Editing a nanobody against a Bacillales minor capsid protein

The site on this minor capsid protein from Bacillales poses a mixed chemical problem. Nonpolar side chains from a strand and a nearby loop lie among charged groups of both signs, so a binder meets greasy and ionic surface within one footprint. Every structure and effect described here is computed, with outcomes drawn from comparisons of predicted interfaces rather than from measurement.

Target sequence: MVRPIPKQLLIHSVQYREYEQNERWGERWLDIVPVINVLVKPSTSLTVTATGEQVNSQSILFLDAKYSKPFVEMKEKSEVIFNGRTMKVNKVSPFYTFDGDLPHHYEVELI

Starting nanobody: QVQLQESGGGLVQPGGSLRLSCAASGTTDKLDYMGWYRQAPGKERELVASIADDGNTLYAESVEGRFTISRDNVKNTLYLQMNSLKPEDTAMYYCRDFLRNSWGQGTQVTVSS

Modelled complex:
């Protein structure tokens, strides 16, 4: 019943490199995946990183389950590249509908 | 699981052209969001171009204006037309299905005089 984010608002594309950590080889960022039909909104708010450092968020990235491709659950510490700027995924907030197990959309805090 | 098979690579002189194909099999579902990557020896694999099911395309800056990604929904085949080839385009080229996270085996493109 809840409608998707209107497609006319989802005007951006980003490049996404997923963070992986493995005890054997440490940290790496995977191949770039283009993620289309998203919205990157500028934002300035205080937030806390995974290590407890207080920083300002730079943007909130919106992904919609119907329109965004791929509809990826982004991981903390991953890289999002938009207009030549590289930002880090700090927090991923899934939003569900009443009648579904799958997220309706994500809001992704970028720092 | 979809299987992807690239073809059309080869040796070509600078300024030449090649057309790569990526045929999908092992599924009856149509292709959705697809792309081409390339990897030169000793370098990271890089995204070259992508195309969504509605025809929307993205290109790496280094190939824009020279390469064209396209698709044939009837044949479930992805194409990369490569024009004005340069030695720096020499690489193994891979197709990828972004939704299924599937890769082809690669086809070699060598641009040499």
């Amino acid at each position: 019943m809840v409608r998707p984010i209107p497609k006319q608002l989802l005007i951006h594309s980003v490049q996404y490199r997923e963070y992986e950590q493995n005890e054997r080889w440490g940290e790496r960022w995977l191949d770039i995946v283009p993620v289309i039909n998203v919205l990157v909104k500028p934002s300035t708010s205080l937030t806390v990183t995974a290590t407890g450092e207080q920083v300002n968020s730079q943007s909130i990235l919106f992904l919609d389950a119907k329109y965004s491709k791929p509809f990826v659950e982004m991981k903390e510490k991953s890289e999002v590249i938009f207009n030549g700027r590289t930002m880090k995924v700090n927090k991923v907030s899934p939003f569900y509908t009443f009648d579904g197990d799958l997220p309706h959309h994500y809001e992704v805090e970028l720092i | 699981q979809v299987q992807l098979q690239e073809s059309g690579g080869g040796l070509v002189q600078p300024g030449g052209s090649l057309r790569l194909s990526c045929a999908a099999s092992g599924t009856t579902d149509k292709l959705d969001y697809m792309g081409w990557y390339r990897q030169a020896p000793g370098k990271e694999r890089e995204l070259v171009a992508s195309i969504a099911d509605d025809g929307n395309t993205l290109y790496a800056e280094s190939v824009e204006g020279r390469f064209t990604i396209s698709r044939d929904n009837v044949k479930n085949t992805l194409y990369l037309q490569m024009n004005s080839l340069k030695p720096e385009d020499t690489a193994m080229y891979y197709c990828r299905d972004f939704l299924r996270n599937s890769w082809g085996q690669g086809t070699q493109v060598t641009v040499s005089s």

Numbering is sequential along each chain and follows no antibody scheme. In the starting model, the binder's Tyr33, Leu47, Phe98 and Leu99 together cover the target's Val33, Pro34, Ile36 and Pro70, while binder Asp32 and Asp53 form salt bridges with target Lys69. In the framework, Glu44 pairs with target Arg17, Arg45 and Trp103 meet target Asp31, and Tyr37 hydrogen-bonds to the backbone of target Ile32. All edits are in the binder, and each candidate is made from and compared with the parent sequence, meaning the best design up to that point.

For Arg96Lys, in CDR3, predicted binding to the target is higher. The arginine grazes target Asp31, Ile32 and Val33, whereas the lysine brushes only Val33. Elsewhere, binder Asp32 and Leu99 gain packing against target Lys69. The slimmer side chain may let the neighbouring loops settle while keeping the positive charge. Lys96 enters the parent sequence.

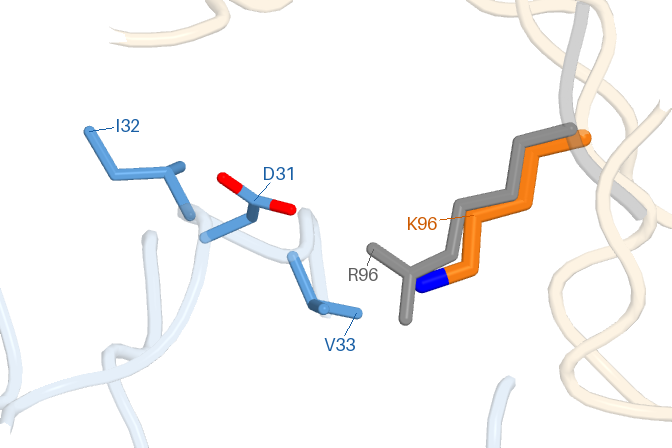
Arg96Lys beside target Asp31, Ile32 and Val33, with the old side chain gray, the new one orange and target residues blue. Dashes in these pictures mark polar contacts in a single prediction; a bond that most other predictions lack is treated as absent in the text.

For the Phe98Val/Leu99Asn variant, predicted affinity falls sharply. In the parent, these CDR3 residues form a nonpolar surface, with Phe98 against target Val33 and Pro34, and Leu99 against Lys69 and Pro70. The variant has no dependable docked structure from which to read contacts. Shrinking one side chain and making the other polar plausibly undoes that surface, though this candidate cannot separate the two effects.

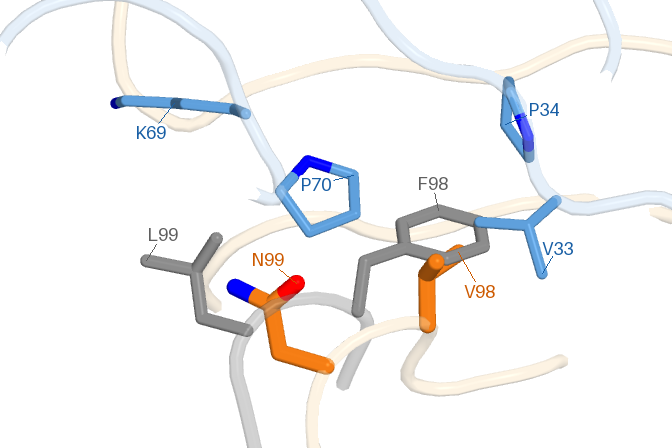
Phe98Val/Leu99Asn with target Val33, Pro34, Lys69 and Pro70.

Once Ser50Asp is introduced in CDR2, the binder is predicted to hold the target much more loosely. The serine sits at the edge of contact with target Pro34, and the aspartate variant cannot be placed reliably. A carboxylate there would probably have to shed water beside a proline ring that offers nothing to pair with.

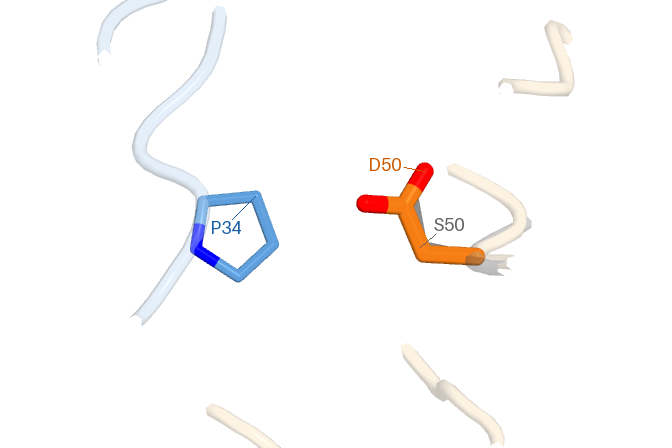
Ser50Asp laid onto the earlier design's pose, beside target Pro34.

The computed effect of Phe98Arg is strongly unfavorable for binding. The ring that rests on target Val33 and Pro34 gives way to a flexible, charged chain, and the binding geometry becomes uncertain. These nonpolar partners seem ill suited to a guanidinium group.

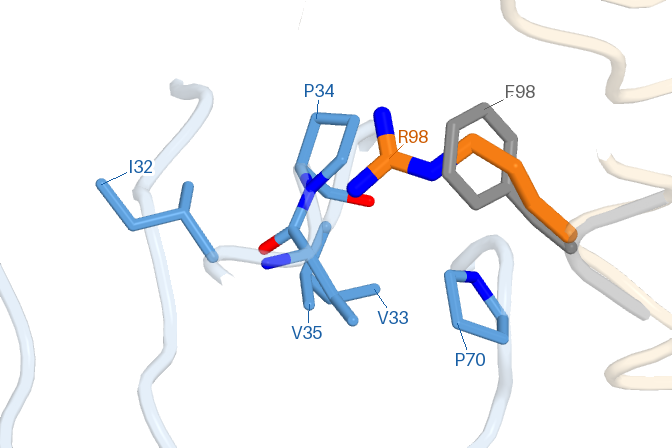
Phe98Arg laid onto the earlier design's pose, with target Ile32, Val33, Pro34, Val35 and Pro70.

With Tyr33Asp in place in CDR1, the modelled binder appears to underperform the parent by a wide margin. The tyrosine links two parts of the site, touching target Pro34 and Ile36 on the strand and Lys69 and Pro70 on the loop. No trustworthy complex emerges with aspartate. Although its charge complements the lysine, it is presumably too short and polar to replace the ring.

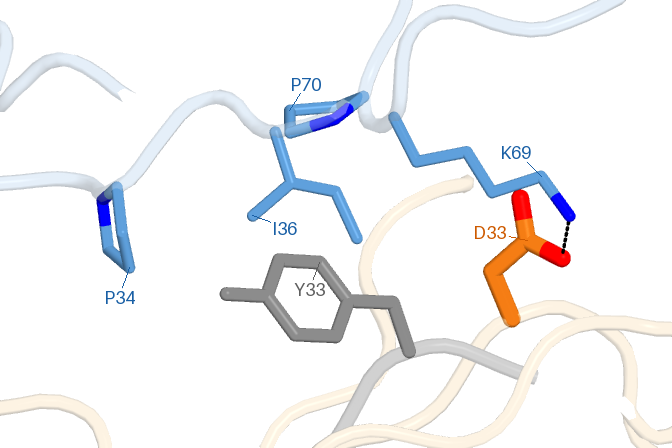
Tyr33Asp with target Pro34, Ile36, Lys69 and Pro70.

Following Phe98Tyr, the binder is expected to bind far more weakly, and its placement is unresolved. The edit keeps the ring that meets target Val33 and Pro34 and adds only a hydroxyl. This suggests that the position lacks either room or a hydrogen-bond partner for that group, so aromatic character alone is not enough.

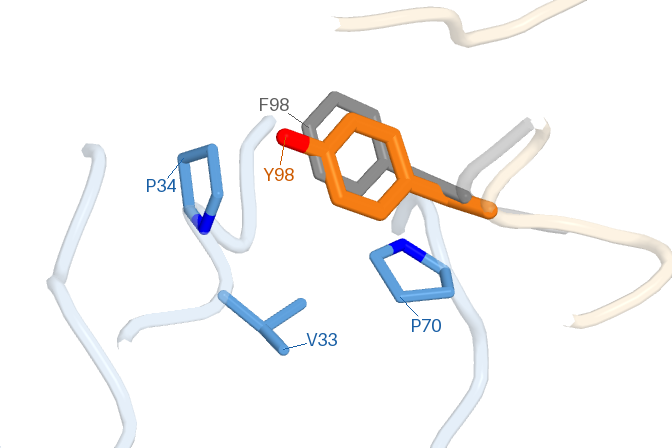
Phe98Tyr with target Val33, Pro34 and Pro70.

For Tyr33Leu, predicted binding is much lower. Leucine keeps the contacts with target Pro34 and Ile36 but loses those with Lys69 and Pro70. Binder Leu47 gains contact with target Ile32, and binder Ser50 with Pro34, without making up the difference. The likely lesson is that position 33 has to reach the loop as well as the strand.

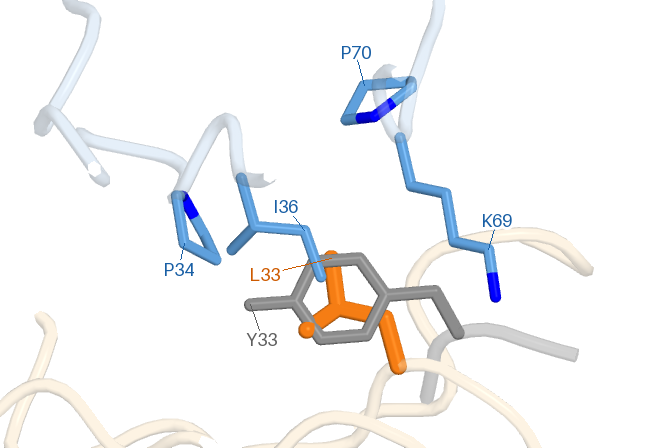
Tyr33Leu with target Pro34, Ile36, Lys69 and Pro70.

For the Tyr33Gln variant, computed affinity drops steeply, and the model gives no firm docking arrangement. Glutamine has some reach and can form hydrogen bonds, but it probably cannot reproduce the broad face that tyrosine presents to the target's two prolines and Ile36.

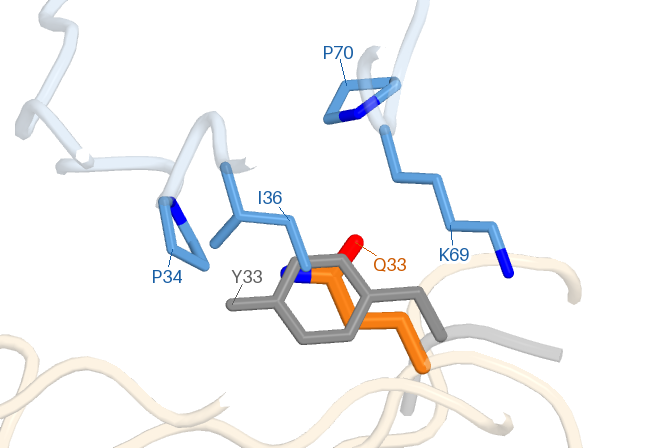
Tyr33Gln with target Pro34, Ile36, Lys69 and Pro70.

Once Asp53Asn is made in CDR2, the binder is predicted to grip the target far more loosely. The aspartate forms a salt bridge with target Lys69, and the variant's position on the target is left in doubt. Since asparagine is almost the same shape but neutral, the lost charge is the most likely cause.

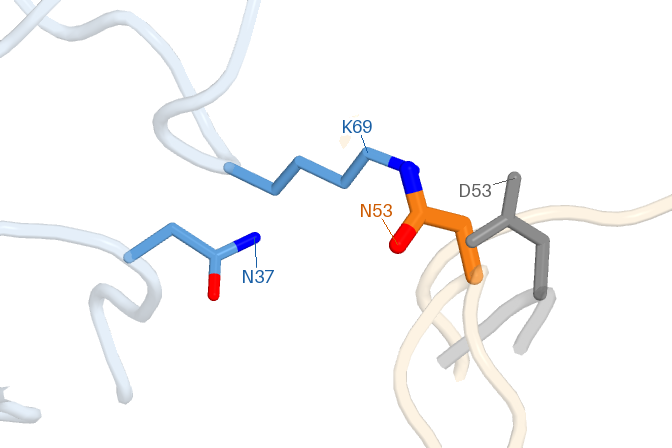
Asp53Asn laid onto the earlier design's pose, with target Asn37 and Lys69.

The predicted effect of Asp53Leu/Asp54Ser is heavily unfavorable, with no reliable bound structure. Both the bridge from Asp53 to target Lys69 and the carboxylate of Asp54, which lightly touches target Lys7, are removed. The result fits a need for negative charge on this loop, but the share due to position 54 is unknown.

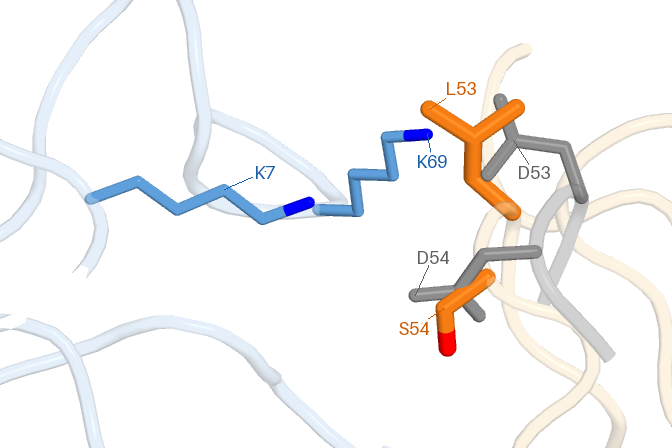
Asp53Leu/Asp54Ser laid onto the earlier design's pose, with target Lys7 and Lys69.

With Tyr33Arg in place, the binder falls far short of the parent in the prediction, and its docking is uncertain. Arginine is long, but it would trade the ring's contacts with target Pro34, Ile36 and Pro70 for a positive charge near Lys69. Length without suitable shape and chemistry appears insufficient.

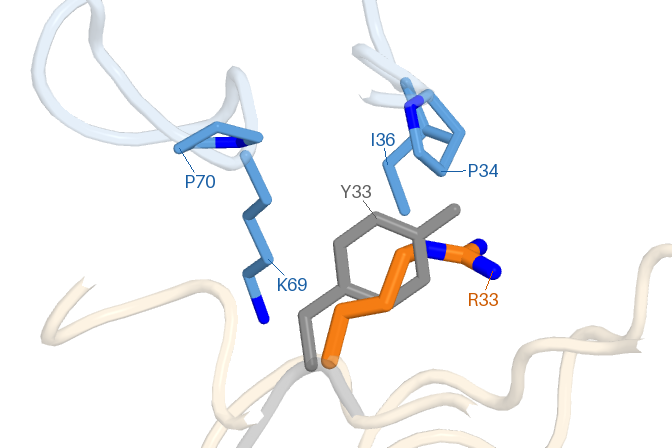
Tyr33Arg laid onto the earlier design's pose, with target Pro34, Ile36, Lys69 and Pro70.

Following Tyr33Val, modelled binding is much weaker, and no convincing complex forms. Valine is nonpolar but shorter even than leucine, so it is unlikely to stretch from target Pro34 and Ile36 to Lys69 and Pro70 as tyrosine does.

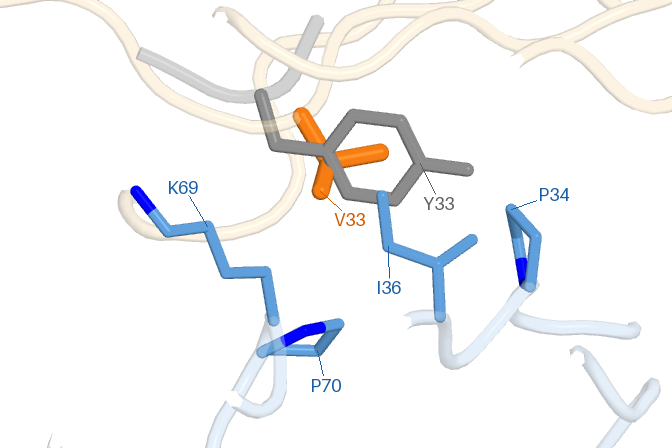
Tyr33Val with target Pro34, Ile36, Lys69 and Pro70.

For Phe98Val alone, predicted binding is far lower, again without a settled geometry. Losing the ring against target Val33 and Pro34 is thus damaging even with Leu99 intact, and the earlier double edit says little about Leu99. Taken with the arginine and tyrosine results, this points to a need for both bulk and a fully nonpolar side chain.

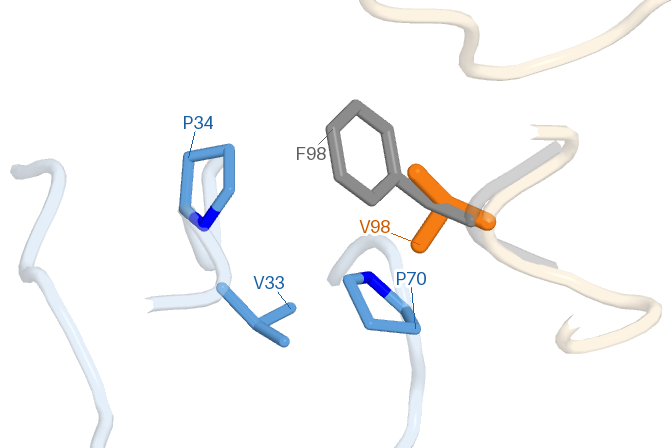
Phe98Val laid onto the earlier design's pose, with target Val33, Pro34 and Pro70.

For the Lys30Pro/Asn56Tyr variant, predicted affinity rises. Position 30, in CDR1, has no persistent contact with the target before or after. At position 56, in CDR2, an unengaged asparagine becomes a tyrosine lying against target Ile36. The added nonpolar contact is a plausible contributor, but proline could also help by stiffening its loop, and neither edit is tested alone. Both join Lys96 in the parent sequence.

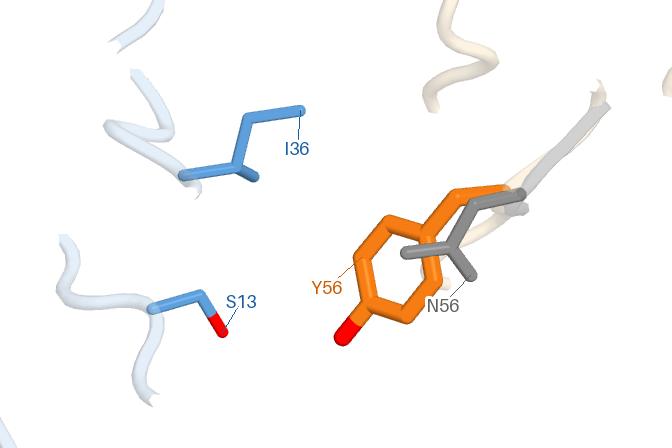
Asn56Tyr with target Ser13 and Ile36.

Once Asp32Glu is introduced in CDR1, the binder is predicted to bind more tightly. The aspartate both rests against target Lys69 and forms a salt bridge with it, while the longer glutamate only skims it. Binder Leu99 also loses its contact with that lysine, but Phe98 gains one with target Pro70 and Trp103 regains one with target Asp31. The local contacts do not explain the gain, which may come from a small shift in how the binder sits. Glu32 is carried forward.

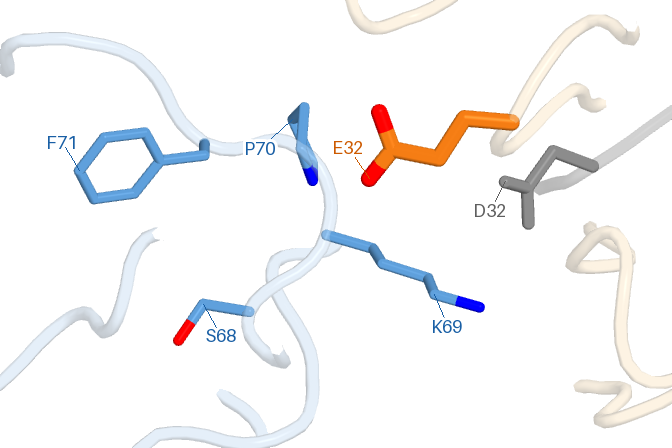
Asp32Glu with target Ser68, Lys69, Pro70 and Phe71.

The computed effect of Tyr56Arg is unfavorable for binding. Arginine keeps contact with target Ile36 and adds a hydrogen bond to target Asn37, so the contacts alone do not account for the decline. A ring may cover the isoleucine better, or a positive charge may be unwelcome on a loop that engages a lysine. The parent keeps Tyr56.

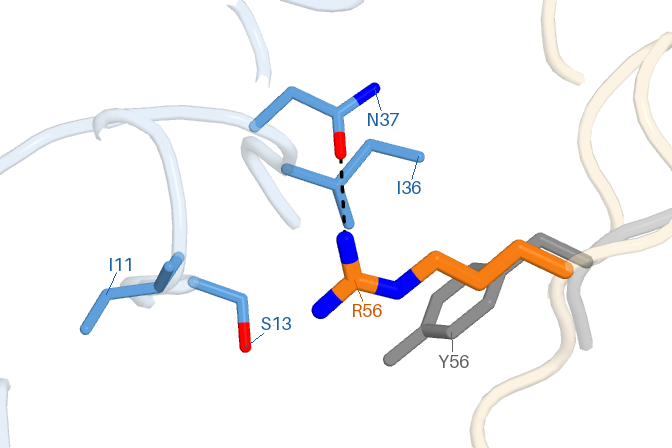
Tyr56Arg with target Ile11, Ser13, Ile36 and Asn37.

The best design overall carries Lys30Pro/Asp32Glu/Asn56Tyr/Arg96Lys. It is predicted to bind far better than the starting nanobody, with a confidently modelled interface in which binder Asp54 joins Asp53 in bridging to target Lys69.

Final sequence: QVQLQESGGGLVQPGGSLRLSCAASGTTDPLEYMGWYRQAPGKERELVASIADDGYTLYAESVEGRFTISRDNVKNTLYLQMNSLKPEDTAMYYCKDFLRNSWGQGTQVTVSS

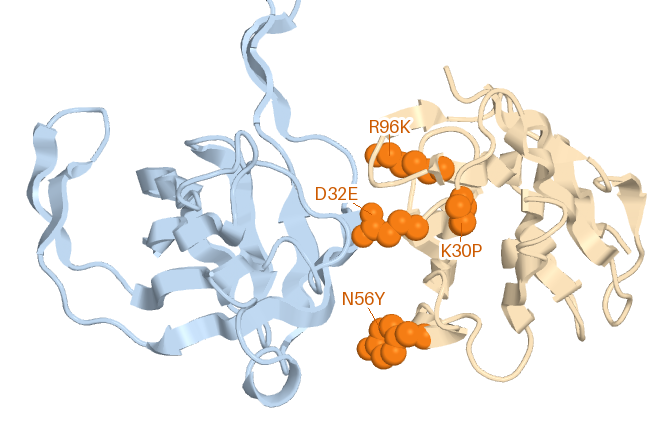
The whole final complex, with the target pale blue, the binder pale orange and side chains that differ from the start shown as orange spheres.

The predictions favor a binder that covers the target's Val33, Pro34, Ile36 and Pro70 with rings and meets Lys69 with negative charge. Binder position 33 wants tyrosine, spanning strand and loop, position 98 wants phenylalanine, and position 53 wants its carboxylate. Around this core they prefer lysine to arginine at 96, glutamate to aspartate at 32, and tyrosine to arginine at 56, where tyrosine arrives together with Pro30. The framework contacts from Tyr37, Glu44, Arg45, Leu47 and Trp103 are present in both starting and final models, though no edit tests them.

The changes to avoid, by these predictions, are smaller or charged residues at binder positions 33 and 98, a hydroxyl on the ring at 98, a carboxylate at 50 and loss of charge at 53. Individual polar contacts are a poor guide here, since a design can lose a salt bridge and improve in the model, or gain a hydrogen bond and decline.